Engineer: An arginine projects from a loop beside a patch of strands on our target, a bacterial N-acetyltransferase. The binder is a nanobody, numbered sequentially along its chain.

Target: MAENYELIDNKERHQYEFHVEKYTPRIEYIKSINGEIFLTHTEVPAGLGGRGIGSQLVEKTLQDIERQQLRLVPLCPFIAGYIHKHPEWRRIVLRGVHV

Starting nanobody: QVQLVESGGGPVEAGGSLRLSCAASGRTSGIIFMAWFRQAPGKEREFLSVLMWSGSIASIADSVKGRFTMSRDPAKITVYLQMNGLKPEDTAVYYCAAAYIIGYTSSGGRRSTIDWGQGTQVTVSS

The predicted pose of the binder on its target:
Amino acid sequence: MAENYELIDNKERHQYEFHVEKYTPRIEYIKSINGEIFLTHTEVPAGLGGRGIGSQLVEKTLQDIERQQLRLVPLCPFIAGYIHKHPEWRRIVLRGVHV
Amino acid sequence: QVQLVESGGGPVEAGGSLRLSCAASGRTSGIIFMAWFRQAPGKEREFLSVLMWSGSIASIADSVKGRFTMSRDPAKITVYLQMNGLKPEDTAVYYCAAAYIIGYTSSGGRRSTIDWGQGTQVTVSS
């Protein structure tokens, strides 16, 4: 069975996360009242390396941002790198932000 | 709460320069980043520049790259936007924003928010 994790929007901690075994890989965010979402930090524990969990976390996070019609500002190199490899996601990036 | 005070706007001729300032006061110990945006009449708010307070990441919008530079004064919680080669299309209200920690949850998570200044008008005449 392919690994498929449920995205959790942890509004108390202001982060998207997965619950994977004992680990909680996450993307921290700040939402503005004007509909912008700033992705400020990505953490994928070293014990989860090489399983595609980081890429799945980013993809599902970007899908949720699109569903909410928010405008993305990627301030984390991991997420900016993902968008560089998957440039179709530039459609949700706030106008003017270089990725 | 963080209070943001922008200054340095005003009228300027095309080709000229301005330096905008944004001074933060209040709950400044938890600042995560500061940023500049602008909004021209009838247009959406446009991102210009952001600087992570840790100093590890800065970004500037393609539309102003090479003309605008963001910097900070680490002794004060103050950021600047140096604007050179100004054009009539740069006419807008320029806003400063600061994102900062407002508290922590019992589980150790961070609560954060973003505040905006009231804006400073830049008007570029030909």

Analyst: That is target R13, which meets CDR3. All structures and outcomes here are computed, so experiments might tell another story.

Engineer: Each step modifies the parent, the best design so far. What do the binder substitutions R110N, R111F and I114A do?

Analyst: In CDR3, R110 forms a salt bridge with target E28, R111 grazes E12 and H14, and I114 rests against S32 and F38. The modelled interaction gets much weaker. No reliable pose emerges, and lost charge pairing or packing could be responsible.

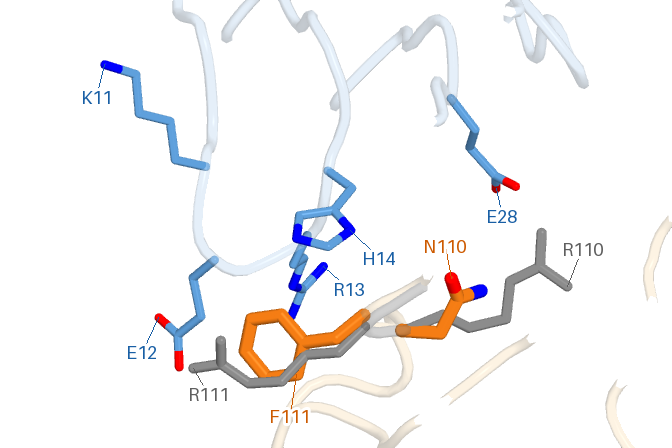
R110N and R111F on the parent's pose near target K11, E12, R13, H14 and E28, with old side chains gray, new ones orange and target residues blue. Only one of the repeated predictions is pictured each time, with dashes for its possible hydrogen bonds; the text counts only contacts that most of the models share.

Engineer: And I57S with S112L?

Analyst: I57 in CDR2 contacts target L75 and P77, while S112 in CDR3 meets I30 and makes a backbone hydrogen bond to H14. The predicted effect is negative. With the placement uncertain, neither substitution can be singled out.

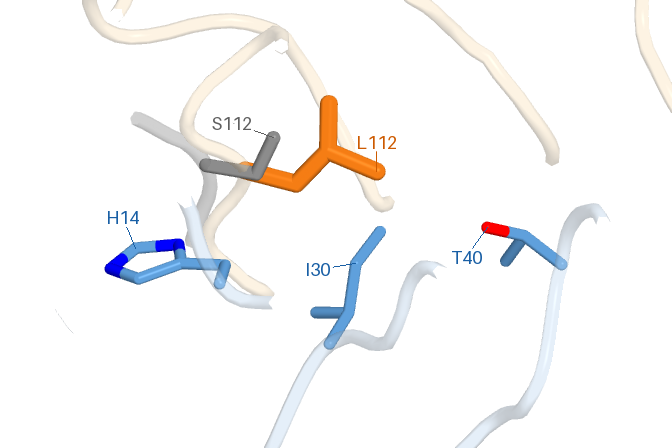
S112L on the parent's pose, near target H14, I30 and T40.

Engineer: What about A99S, S107G and R110Y in CDR3?

Analyst: A99 touches target I30, S107 hydrogen-bonds to R13, and R110 pairs with E28. This is a poorer predicted binder. Its pose is unresolved, though tyrosine cannot replace arginine's charge.

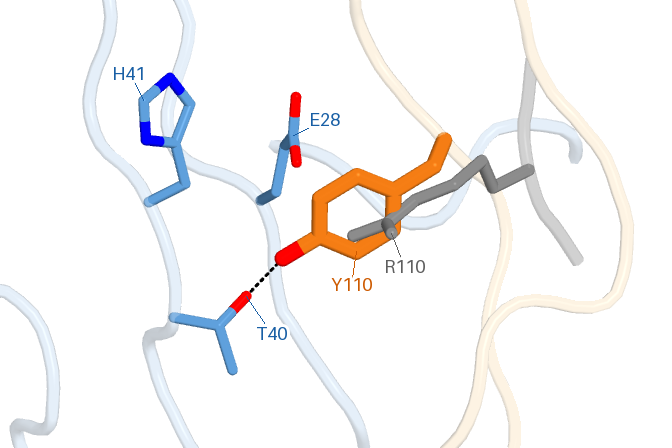
R110Y near target E28, T40 and H41.

Engineer: F33Y and S107P?

Analyst: F33 in CDR1 lies against target F38, T40 and L75, and S107 bonds to R13. The pair is computed to be unfavorable. There is no dependable pose, but a hydroxyl may suit that largely nonpolar patch poorly, and proline may constrain CDR3.

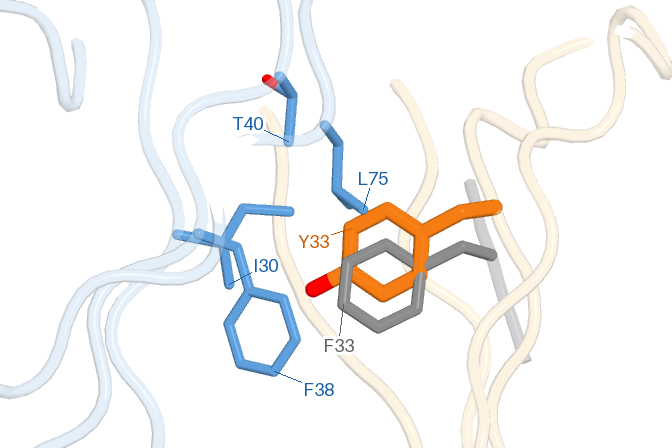
F33Y near target I30, F38, T40 and L75.

Engineer: How do G109D and R110Q fare?

Analyst: G109 in CDR3 skims target R13, and R110 pairs with E28. They are predicted to impair binding. The geometry is uncertain, although a more negative loop might sit badly near target E12 and E28.

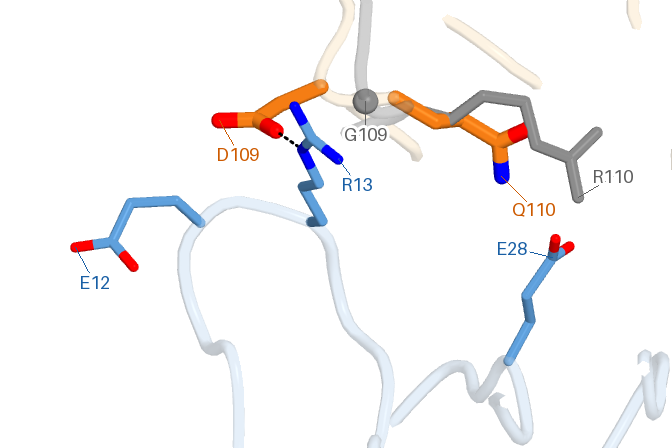
R110Q and G109D near target E12, R13 and E28.

Engineer: And T105N with S107D?

Analyst: T105 in CDR3 leans on target E12, and S107 hydrogen-bonds to R13. The modelled interaction gets stronger, making this the parent. D107 forms a salt bridge with R13, while N105 only brushes E12 and R13. Charge pairing is the likely gain, though this step does not isolate it.

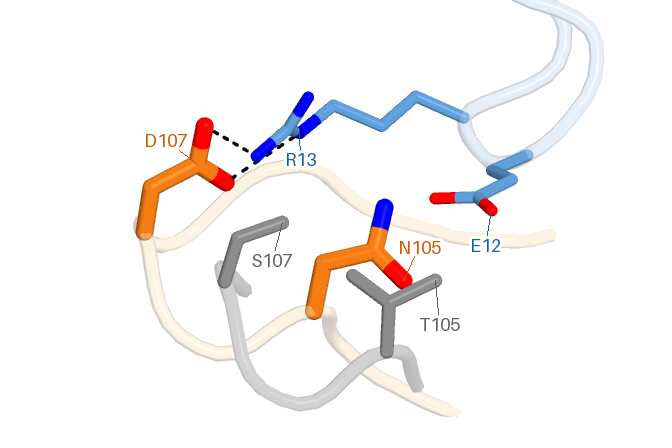
S107D and T105N near target E12 and R13.

Engineer: What follows from F33L and R111A?

Analyst: F33 covers target F38, T40 and L75, whereas R111 hardly reaches E12. The predicted effect is strongly negative. No pose is trustworthy, but leucine may fill the patch less well than a ring.

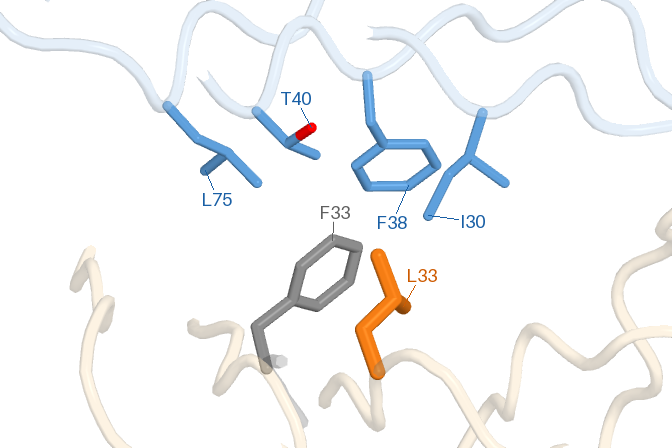
F33L near target I30, F38, T40 and L75.

Engineer: F33R, D107V and G109N?

Analyst: F33 occupies that same patch, D107 pairs with target R13, and G109 grazes it. The set is computed to be highly unfavorable. Placement is unclear; plausible costs are a charge among nonpolar groups and the missing salt bridge.

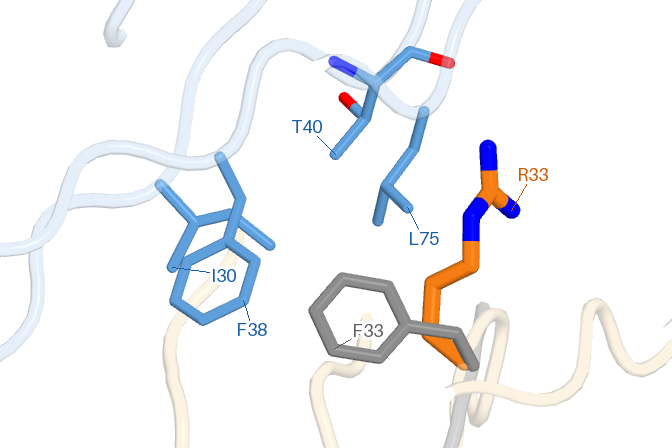
F33R on the parent's pose, near target I30, F38, T40 and L75.

Engineer: What about I57V and S59G in CDR2?

Analyst: I57 contacts target P77, and S59 brushes H98. The result is a far poorer predicted binder, without a settled pose. Those modest contacts do not explain so large a drop.

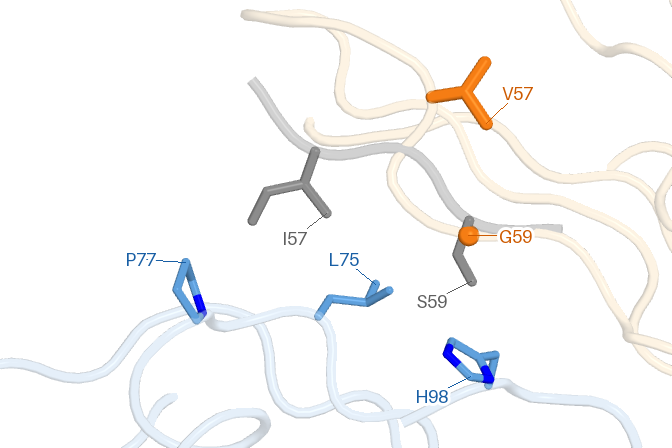
I57V and S59G on the parent's pose, near target L75, P77 and H98.

Engineer: And F33L with S59A and T113S?

Analyst: F33 sits on target F38, T40 and L75, while S59 skims H98 and CDR3's T113 skims I30. The modelled interaction gets far weaker. The pose is uncertain, but suspicion falls on F33L, shared with an earlier large loss.

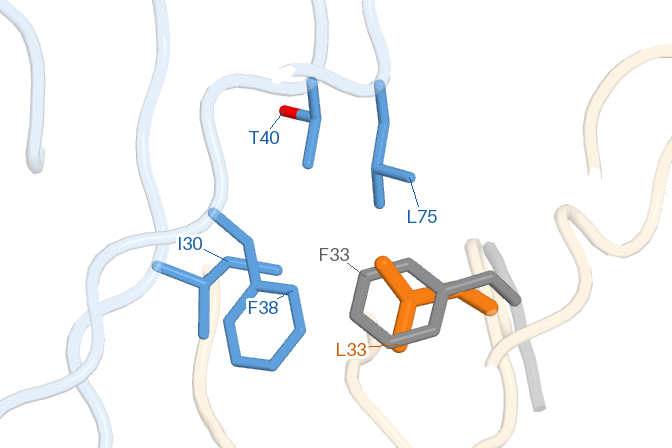
F33L beside target I30, F38, T40 and L75.

Engineer: What do S56K, N105T and S112R do?

Analyst: S56 in CDR2 has no steady partner, N105 grazes target E12 and R13, and S112 contacts H14 and I30. The combination is predicted to improve binding and becomes the parent. R112 keeps serine's contacts and adds hydrogen bonds to the target backbone at R13, H14 and Y29, so its reach and many donor groups probably help. T105 rests on E12 again, and K56 stays free.

Elsewhere, binder F47 gains a backbone hydrogen bond with target R95, and binder R111 settles against H14. Binder M52 and I57 lose their packing, and binder K43 approaches the like-charged R95.

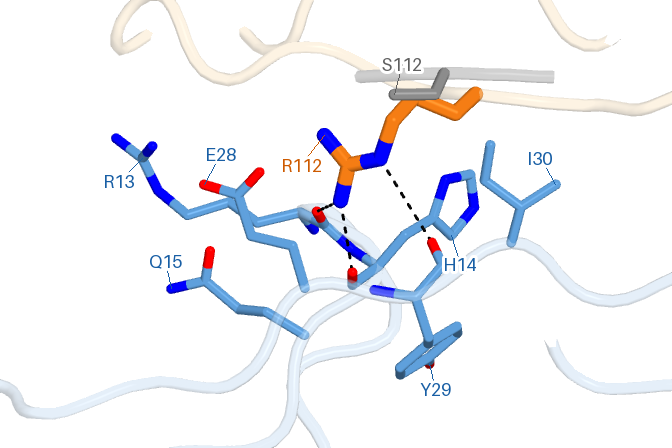
S112R near target R13, H14, Q15, E28, Y29 and I30.

Engineer: D107S, R110K and R112A?

Analyst: D107 pairs with target R13, R110 now only brushes R13 and H14, and R112 bonds to the target backbone. The predicted effect is sharply negative. S107 hydrogen-bonds to E12 and R13, and K110 bonds to H14 and pairs with E28, but A112 retains only I30. The new contacts apparently cannot replace the old.

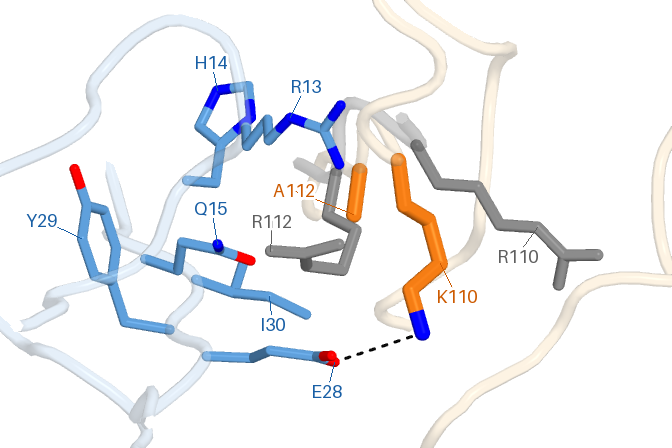
R112A and R110K near target R13, H14, Q15, E28, Y29 and I30.

Engineer: How about I32L and S54D?

Analyst: I32 in CDR1 grazes target I30, and S54 in CDR2 has no lasting contact. This step is computed to be favorable, and both substitutions carry forward. Neither gains a contact, although binder R112 adds a salt bridge with target E28. The benefit may be indirect.

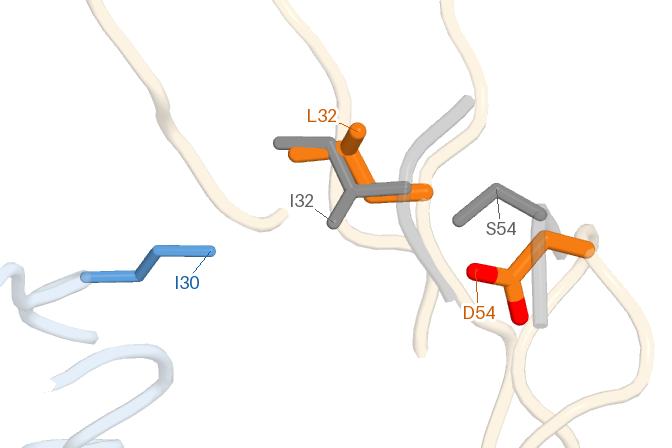
I32L and S54D with target I30.

Engineer: And F33L with T105I?

Analyst: F33 lies against target F38 and L75, while T105 now only skims E12 and R13. This is a much poorer predicted binder. The pose shifts: I105 packs against R13, but L33 scarcely reaches I30, T40 and L75. In the framework, F37 loses target L94 and R45 loses its salt bridge with E36. The F33 ring may help seat the whole nanobody.

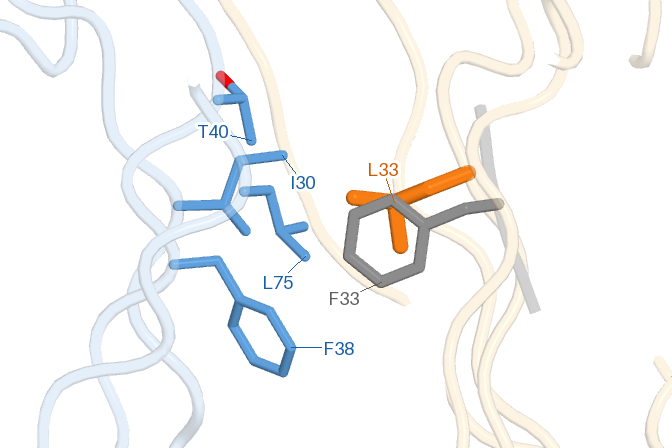
F33L with target I30, F38, T40 and L75.

Engineer: What about R111L, R112D and I114S?

Analyst: R111 contacts target E12 and H14, R112 holds the target backbone and E28, and I114 covers I30, S32 and F38. The modelled interaction gets weaker. In a different pose, L111 and D112 meet target I33, D112 still touches I30, and S114 bonds to E36 and contacts F38. Reversing the charge near E28 may drive the rearrangement.

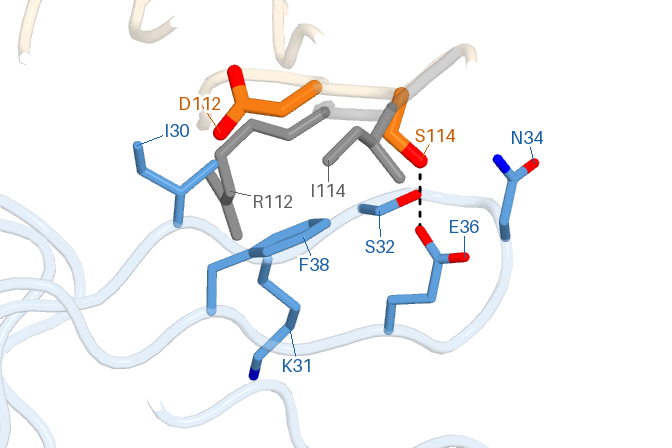
R112D and I114S, with the parent laid onto the new pose, near target I30, K31, S32, N34, E36 and F38.

Engineer: L32I, D107S and R112A?

Analyst: L32 brushes target I30, D107 pairs with R13, and R112 links E28 and the target backbone. These are predicted to impair binding greatly. S107 hydrogen-bonds to R13 and A112 keeps H14 and I30, but the salt bridges and arginine's side-chain hydrogen bonds vanish, probably the main cost. Binder W116 also loses its bond to target S32.

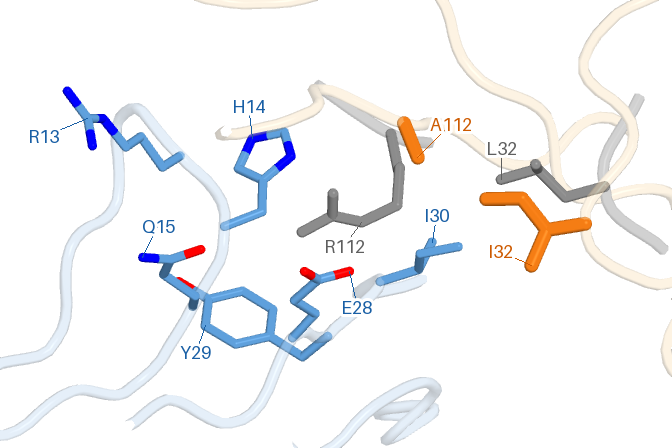
R112A and L32I near target R13, H14, Q15, E28, Y29 and I30.

Engineer: And L32Y, G109S and R112G?

Analyst: L32 and G109 lightly touch target I30 and R13 respectively, and R112 holds its polar network. The combination is computed to be very unfavorable. No clear pose emerges, but glycine has no side chain to sustain that network, which likely contributes.

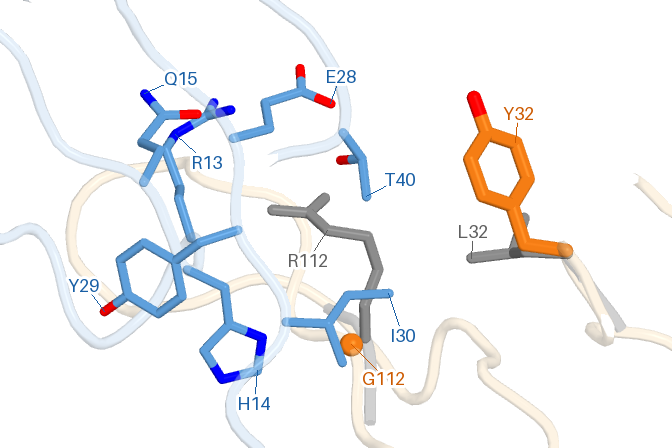
R112G and L32Y on the parent's pose, near target R13, H14, Q15, E28, Y29, I30 and T40.

Engineer: Which design comes out best?

Analyst: The one carrying I32L, S54D, S56K, S107D and S112R, a far better predicted binder than the start, with a confidently modelled interface.

Final nanobody: QVQLVESGGGPVEAGGSLRLSCAASGRTSGILFMAWFRQAPGKEREFLSVLMWDGKIASIADSVKGRFTMSRDPAKITVYLQMNGLKPEDTAVYYCAAAYIIGYTSDGGRRRTIDWGQGTQVTVSS

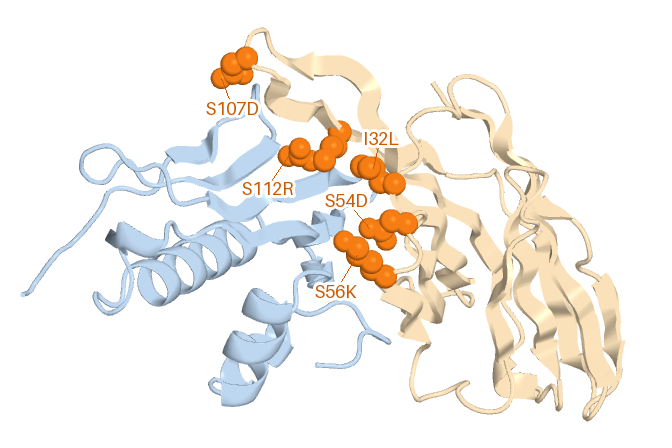
The final complex, with the target pale blue, the binder pale orange and side chains that differ from the start as orange spheres.

Engineer: So what does this target want?

Analyst: The predictions favor an acidic residue at binder position 107 for target R13, and arginine at 112 to reach target E28 and the nearby backbone. They favor phenylalanine at 33 against target F38 and L75, and a nonpolar side chain such as isoleucine at 114 against target I30 and F38. The framework extends the interface: F37 and F47 rest on the target's L94 to V97 loop, while E44 and R45 pair with target R71 and E36.

The predictions argue against replacing F33, shrinking I57 or I114, removing the charge at 107, and shortening R112 or reversing its charge. Every step combines substitutions, so each of these preferences remains an inference.